The binder covers a mixed surface on an RNase H type-1 domain-containing protein from Gossypium. Aromatic and other nonpolar side chains from a target helix and nearby strands lie side by side there, bordered by charged groups. The binder is an 83-residue helical miniprotein.

Target sequence: MQRNGLWRPPKSGIIKLNFDASFENNSNFSISAVLARDSEGLIMGACTYPIVDVADAFVAKARACERALYFARDMGFRKVVVEGDSLTVIKKLKTNFTDRSILSPISQHIRVLAEAFEEVTYNFVPREVNRAAHELATVGRTQKHPCFWVEEAPPLVAEVAELDRQA

Starting binder sequence: QTELEEVEDRQKIFEVRVDVMIELYEKLMADGKLNNKRDKKRLKRALENFEYFQENHPDEIPPLIERLRKNVDLEKLKKILAQ

Predicted starting complex, target first:
């Protein structure tokens, strides 16, 4: 990875979508989290989205990636970079290989959603680079309904995003 | 995700954009201007999204249109932002 422990803004005209998920093993409950930022690192939106009957943490992260495209579409973003700390999910999306894994139906749906965009690219980052999305997933852990923020985010998430901007 | 859930999600996002538009419009009327370049961009984007939503999803937003029109003079706003 060319990341050196720092979050990097996208190029001008592109929105970077960082995704993560919380997952409760005992209940199979997950929160998908998506944070959207522009080329100045300014928050363009945030989303937390509860999902039930999630099989495991890998599926939870795949569903969060799927949510990133749903949210970006509904926000009107046309060119996006989808970025997360799941190498398994990101590699599946970057390759055109179809297999029989539990992730393949989700990755195929993500590819269908991607057709609505002018440009979609996928990028893997380590957990320490994805802290803002992780914090958002944590904030949303107890929510029972989807929550959407336009051009803002919960305060603790906004603090992490500002640290990302200044680093 | 069902069609109903997709409509509900779009409506929730648009409701937040209406809130943003009302907030910034009230600030504009109170202060006589928006000095913050970011706030000007936010208000302009909210108006553009309203117009897109009205053109492409007209049946989904009638109650939100009523709330917006009660709090924002859209024609005045369009003139201000066109300058």

All structures and outcomes here are computed by a model, not measured. Each mutant is made from the running best, initially the starting binder, and compared with it.

Problem. A mutant changes binder arginine 10 to glutamine, arginine 17 to tyrosine, arginine 38 to lysine and arginine 45 to serine. Is it predicted to bind more strongly or more weakly?

Solution. Far more weakly, so the starting binder stays. Originally, Arg10 rests on target Asp74, Arg17 and Arg38 hydrogen-bond to the target's backbone, and Arg45 forms a salt bridge with target Glu151. The mutant cannot be placed reliably, so its contacts are unknown and no single mutation can be blamed.

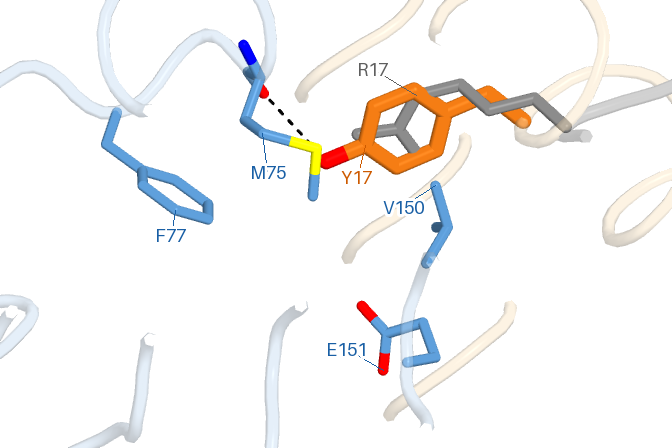
Arginine 17 to tyrosine near target Met75, Phe77, Val150 and Glu151, with the old side chain gray, the new one orange and target residues blue. Only one of the repeated predictions is pictured each time, with dashes for its possible hydrogen bonds; some don't hold up in repeat predictions, and the text doesn't count them.

Problem. Does arginine 45 to tyrosine, on its own, sacrifice predicted binding strength?

Solution. Yes, it does, and the mutant is set aside. Both side chains lie against target Met44 from the binder's second helix, but neutral tyrosine cannot keep the salt bridge to target Glu151. That charge pair probably matters.

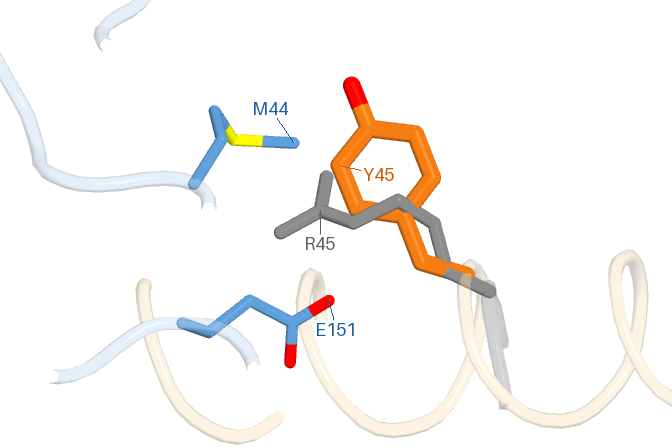
Arginine 45 to tyrosine, with target Met44 and Glu151.

Problem. A colleague expects arginine 38 to histidine to bind more poorly than the running best. Does the prediction agree?

Solution. No, predicted binding is comparable, and Arg38 stays. Arginine hydrogen-bonds to the backbone of target Ile43 and Glu151, whereas the shorter histidine only grazes target Glu40 and Leu42. Those hydrogen bonds appear dispensable.

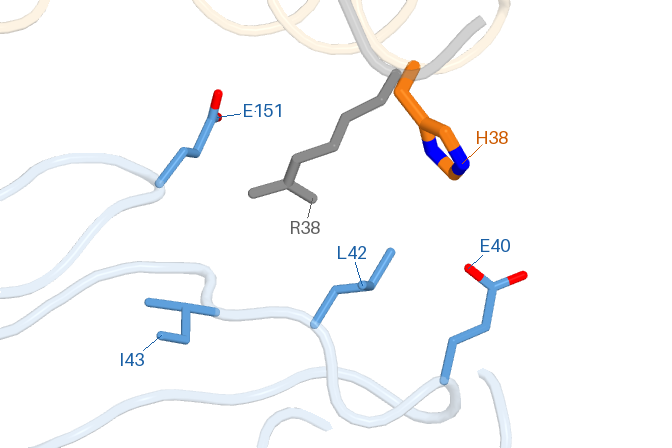
Arginine 38 to histidine, with target Glu40, Leu42, Ile43 and Glu151.

Problem. Does glutamate 23 to arginine reduce the binder's predicted affinity?

Solution. No, predicted affinity increases, and this mutant becomes the running best. Glu23, on the first helix, has no lasting contact with the target. Arginine forms a salt bridge with target Glu152, and binder Arg42 now pairs with that glutamate too. Reversing the charge likely suits this acidic loop.

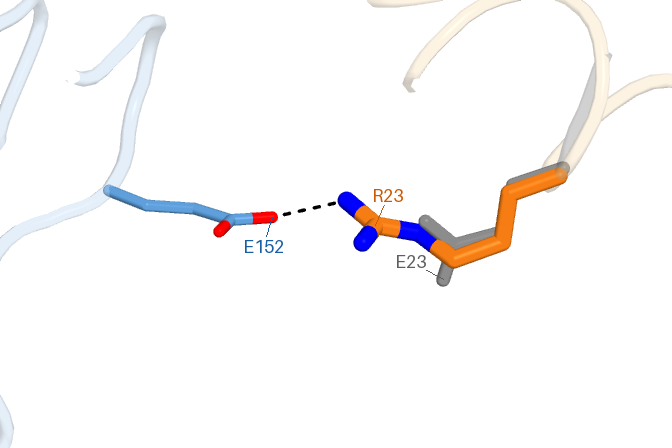
Glutamate 23 to arginine, with target Glu152.

Problem. What follows for predicted binding from combining glutamate 3 to alanine, arginine 10 to leucine, glutamate 26 to arginine and aspartate 31 to asparagine?

Solution. It is essentially unchanged, and none is kept. Positions 3, 26 and 31 make no sustained target contact before or after. Leu10 lies against target Asp74 and removes a positive charge near target Arg73, but any relief of repulsion does not show in this combination.

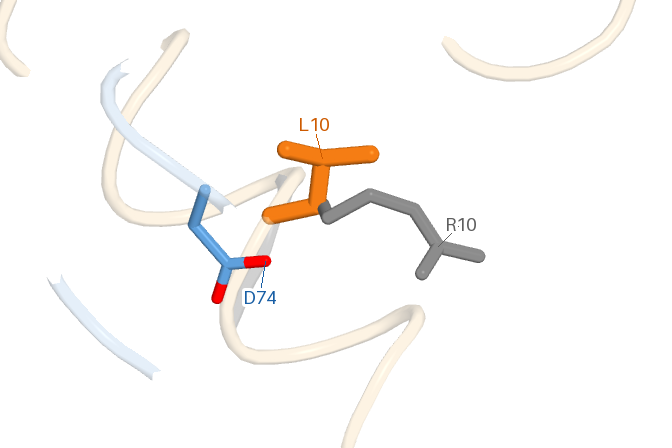
Arginine 10 to leucine, with target Asp74.

Problem. Is the isoleucine 13 to tyrosine mutant a stronger or weaker predicted binder than the running best?

Solution. Much weaker, so Ile13 stays. Isoleucine nestles against target Phe71, Asp74 and Phe148. Tyrosine retains these neighbors and reaches target Met75, but binder Arg17 loses its hydrogen bond to the Met75 backbone and binder Arg38 leaves target Leu42. The larger, more polar side chain may crowd a snug site and disturb the fit around it.

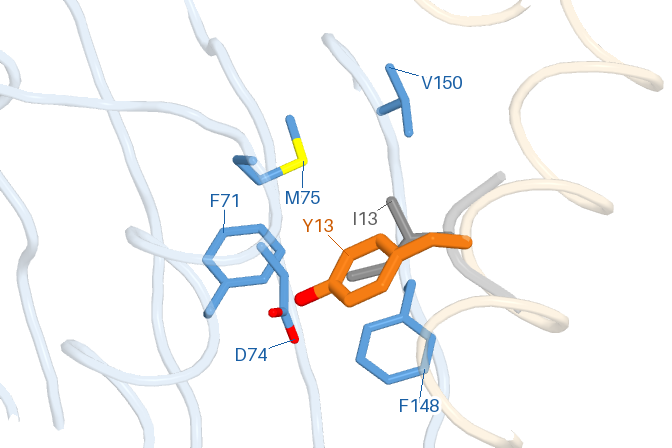
Isoleucine 13 to tyrosine, with target Phe71, Asp74, Met75 and Phe148.

Problem. Does lysine 12 to methionine sacrifice binding strength in the model?

Solution. No, modelled strength is preserved, though the running best is unchanged. Like lysine, methionine lies on target Phe148. It also reaches target Pro146, and binder Val16 joins in on Phe148, but the extra nonpolar contact brings no clear gain.

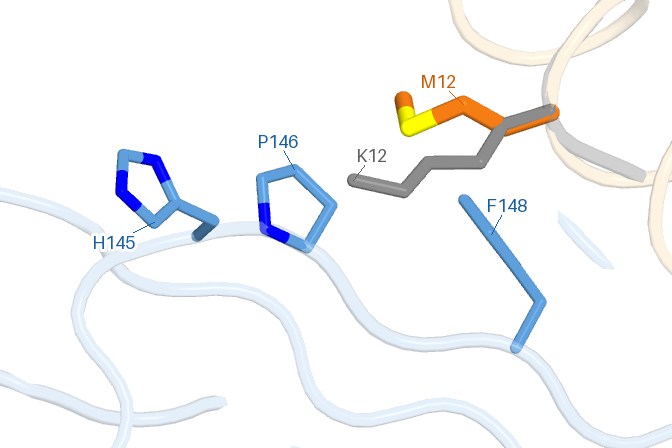
Lysine 12 to methionine, with target His145, Pro146 and Phe148.

Problem. A mutant combines glutamate 6 to tryptophan, aspartate 9 to phenylalanine, arginine 38 to tryptophan and arginine 45 to tyrosine. Is a colleague justified in expecting poorer binding?

Solution. Yes, predicted binding is far poorer, and the mutant is dropped. Aromatic rings cannot reproduce the salt bridges from Glu6 to target Arg73, Asp9 to target Arg67 and Arg45 to target Glu151. No dependable bound structure emerges, so lost charge and added bulk are both only possible causes.

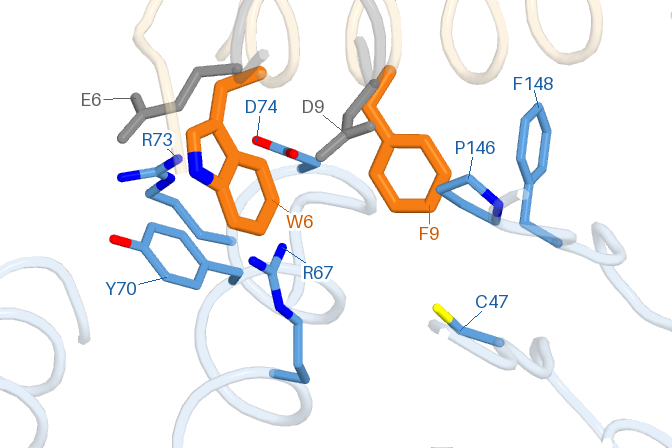
Aspartate 9 to phenylalanine and glutamate 6 to tryptophan, with target Arg67, Tyr70, Arg73 and Phe148.

Problem. Does lysine 12 to leucine lower the computed affinity?

Solution. No, computed affinity seems steady, and Lys12 remains. Leucine takes over the contact with target Phe148, suggesting that lysine offers the ring its hydrocarbon stem and that its charge matters little.

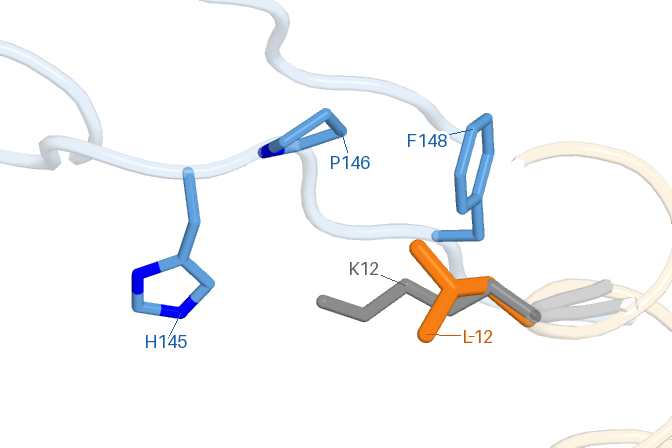
Lysine 12 to leucine, with target His145, Pro146 and Phe148.

Problem. What consequence does lysine 12 to glutamate have for predicted binding?

Solution. Practically none, and it is not adopted. Glutamate also rests on target Phe148, while binder Arg17 gains contact with target Met75. Positive, neutral and negative side chains all serve at position 12, perhaps because each can lay carbon atoms against the ring.

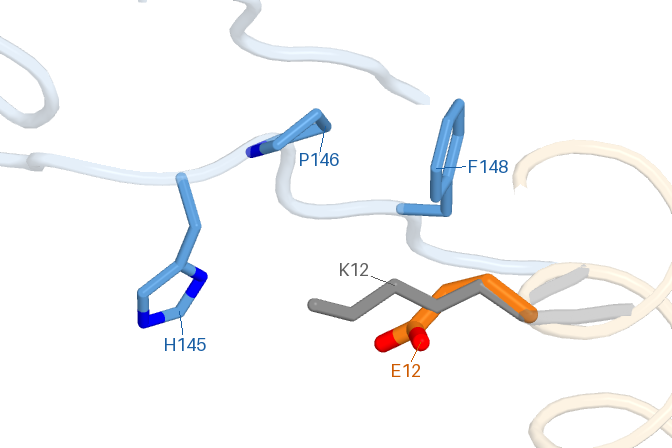
Lysine 12 to glutamate, with target His145, Pro146 and Phe148.

Problem. Do glutamate 6 to aspartate, arginine 23 to histidine, arginine 38 to lysine and arginine 45 to tyrosine together give a stronger or weaker predicted binder?

Solution. A far weaker one, so the running best stands. The shorter Asp6 loses the bridge to target Arg73 and only brushes target Tyr70. His23 and Lys38 hold no persistent contact, and binder Arg42 lets go of target Glu152. Tyr45 touches target Met44 and Phe77 but gives up the Glu151 bridge. New pairs, binder Arg17 with target Glu151 and binder Lys41 with target Asp38, apparently fail to compensate.

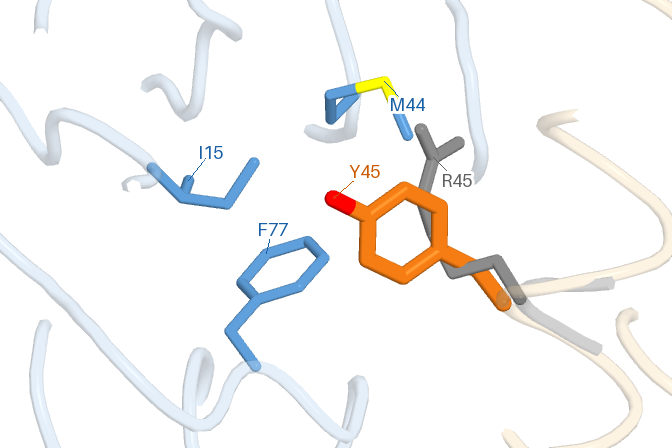
Arginine 45 to tyrosine, the old binder overlaid on the new pose, with target Ile15, Met44 and Phe77.

Problem. Does aspartate 9 to alanine sacrifice predicted binding strength?

Solution. Yes, some strength is lost, and Asp9 stays. From the first helix, aspartate pairs with target Arg67, hydrogen-bonds to target Tyr49 and lies against target Phe148. Alanine merely skims target Asp74 and Phe148. The missing carboxylate and reduced packing plausibly explain the loss.

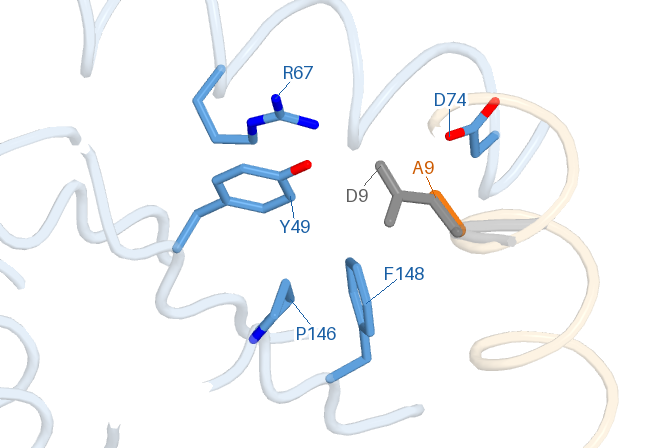
Aspartate 9 to alanine, with target Tyr49, Arg67, Asp74 and Phe148.

Problem. A colleague suspects that glutamate 6 to glutamine binds more poorly. Does the model bear this out?

Solution. No, modelled binding is comparable, and Glu6 is retained. Glutamine replaces the salt bridge to target Arg73 with a hydrogen bond, and binder Gln1 gains one to target Tyr49. A polar group with enough reach seems sufficient at position 6.

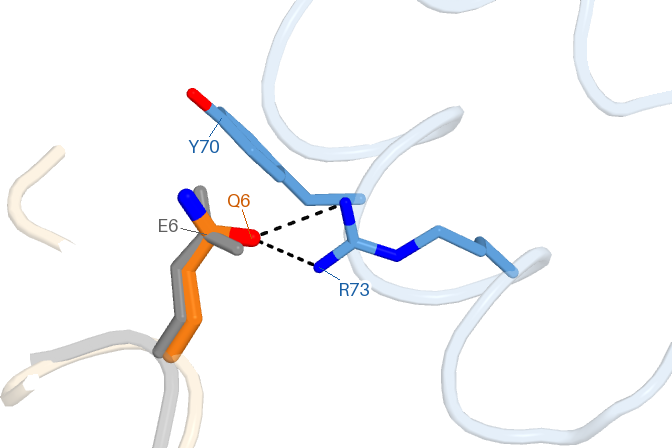
Glutamate 6 to glutamine, with target Tyr70 and Arg73.

Problem. Does combining lysine 12 to methionine, arginine 17 to isoleucine, arginine 42 to lysine and proline 62 to leucine reduce predicted affinity?

Solution. No, predicted affinity rises greatly, making this the running best. Met12 touches target Pro146 and Phe148. Ile17 gives up the hydrogen bond to the target's Met75 backbone but stays on target Val150, where binder Val20 joins it. Lys42 still touches target Glu151 but lacks arginine's bridges to Glu151 and Glu152. Binder Arg38 trades its backbone hydrogen bonds for a bridge to target Glu162, close to the like charge of target Arg165.

Position 62 has no regular target contact either way, though removing proline might steady the third helix. Better nonpolar packing may also help. Met12 alone made little difference and the other mutations are not isolated, so the credit cannot be assigned.

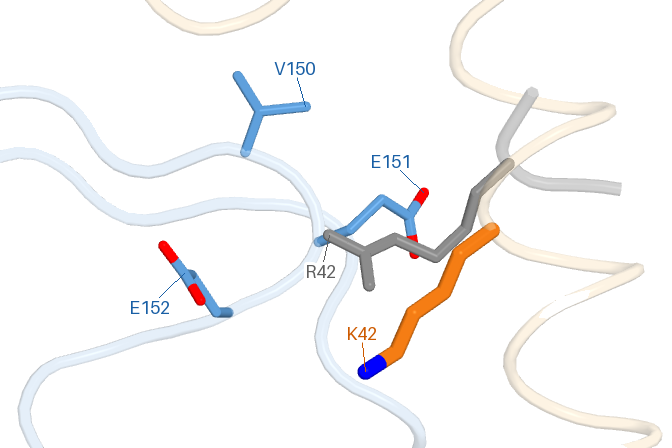
Arginine 42 to lysine, with target Val150, Glu151 and Glu152.

Problem. How does predicted binding respond to glutamine 1 to isoleucine, aspartate 9 to asparagine, arginine 23 to glutamine and phenylalanine 53 to tyrosine together?

Solution. It weakens, and none is carried forward. Ile1 loses glutamine's contacts with target Arg67 and Tyr70. Asn9 keeps the hydrogen bond to target Tyr49 but not the bridge to Arg67, and Gln23 no longer reaches target Glu152. Tyr53 stays on target Asp74 and adds a hydrogen bond to its backbone. The lost charge pairs are likely contributors, consistent with the single mutations at positions 9 and 23.

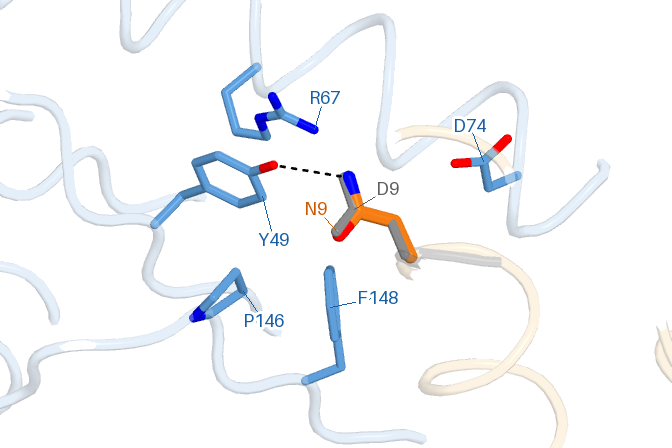
Aspartate 9 to asparagine, with target Tyr49, Arg67 and Phe148.

Problem. Is the glutamine 1 to methionine mutant predicted to be stronger or weaker than the running best?

Solution. Neither, it is about on par, and Gln1 stays. Methionine preserves the packing on target Tyr70 without the hydrogen bond to target Arg67. That bond, at the binder's tip, seems to contribute little.

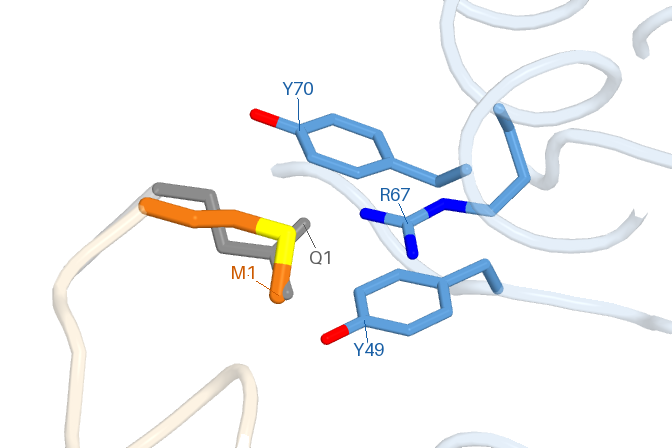
Glutamine 1 to methionine, with target Tyr49, Arg67 and Tyr70.

Problem. Do glutamine 1 to methionine, aspartate 9 to alanine, tyrosine 52 to asparagine and phenylalanine 53 to lysine jointly sacrifice predicted strength?

Solution. Yes, a great deal, so the running best holds. Met1 now falls out of contact, and Ala9 keeps only target Phe148. Asn52 loses tyrosine's hydrogen bond to the target's Arg73 backbone and its packing on target Gly76. Lys53 stays against target Asp74 and hydrogen-bonds to its backbone. Ala9 was already unfavorable alone, and losing the aromatic rings may add to the cost.

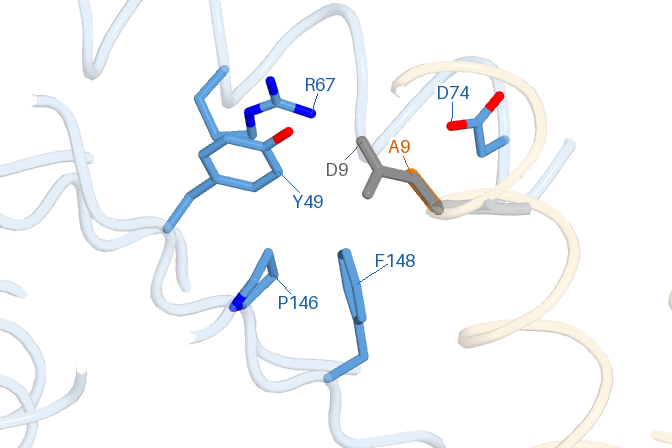
Aspartate 9 to alanine, with target Tyr49, Arg67, Asp74 and Phe148.

The overall best carries glutamate 23 to arginine, lysine 12 to methionine, arginine 17 to isoleucine, arginine 42 to lysine and proline 62 to leucine. It is predicted to bind far more strongly than the starting binder, with a confidently modelled interface.

Final binder sequence: QTELEEVEDRQMIFEVIVDVMIRLYEKLMADGKLNNKRDKKKLKRALENFEYFQENHPDEILPLIERLRKNVDLEKLKKILAQ

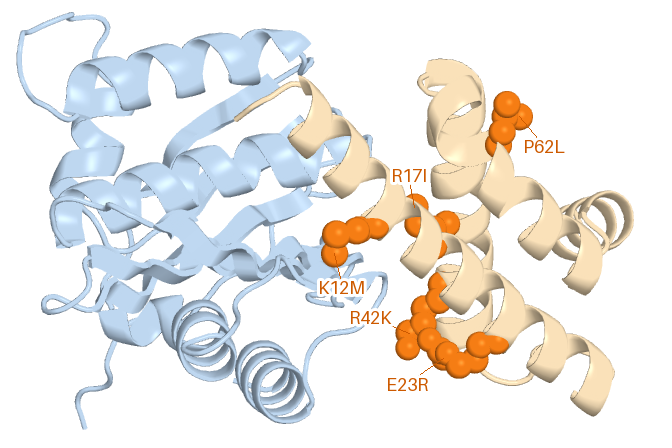
The whole final complex, with the target pale blue, the binder pale orange and side chains that differ from the start as orange spheres.

The predictions favor a compact nonpolar center flanked by matched charges. The clearest support is for binder Ile13 against target Phe71 and Phe148, Asp9 facing target Arg67 and Tyr49, and Arg23 and Arg45 facing target Glu152 and Glu151. Binder Val16, Ile17 and Val20 cover target Val150 in the best design, and Tyr52 and Phe53 sit by target Gly76 and Asp74, although none is tested alone.

Binder position 12 accepts varied side chains, while positions 1, 6 and 38 tolerate methionine, glutamine and histidine respectively. The predictions argue against a bulky tyrosine at position 13, removing the carboxylate at 9, returning to an acid at 23, or exchanging the positive charge at 45 for an aromatic ring.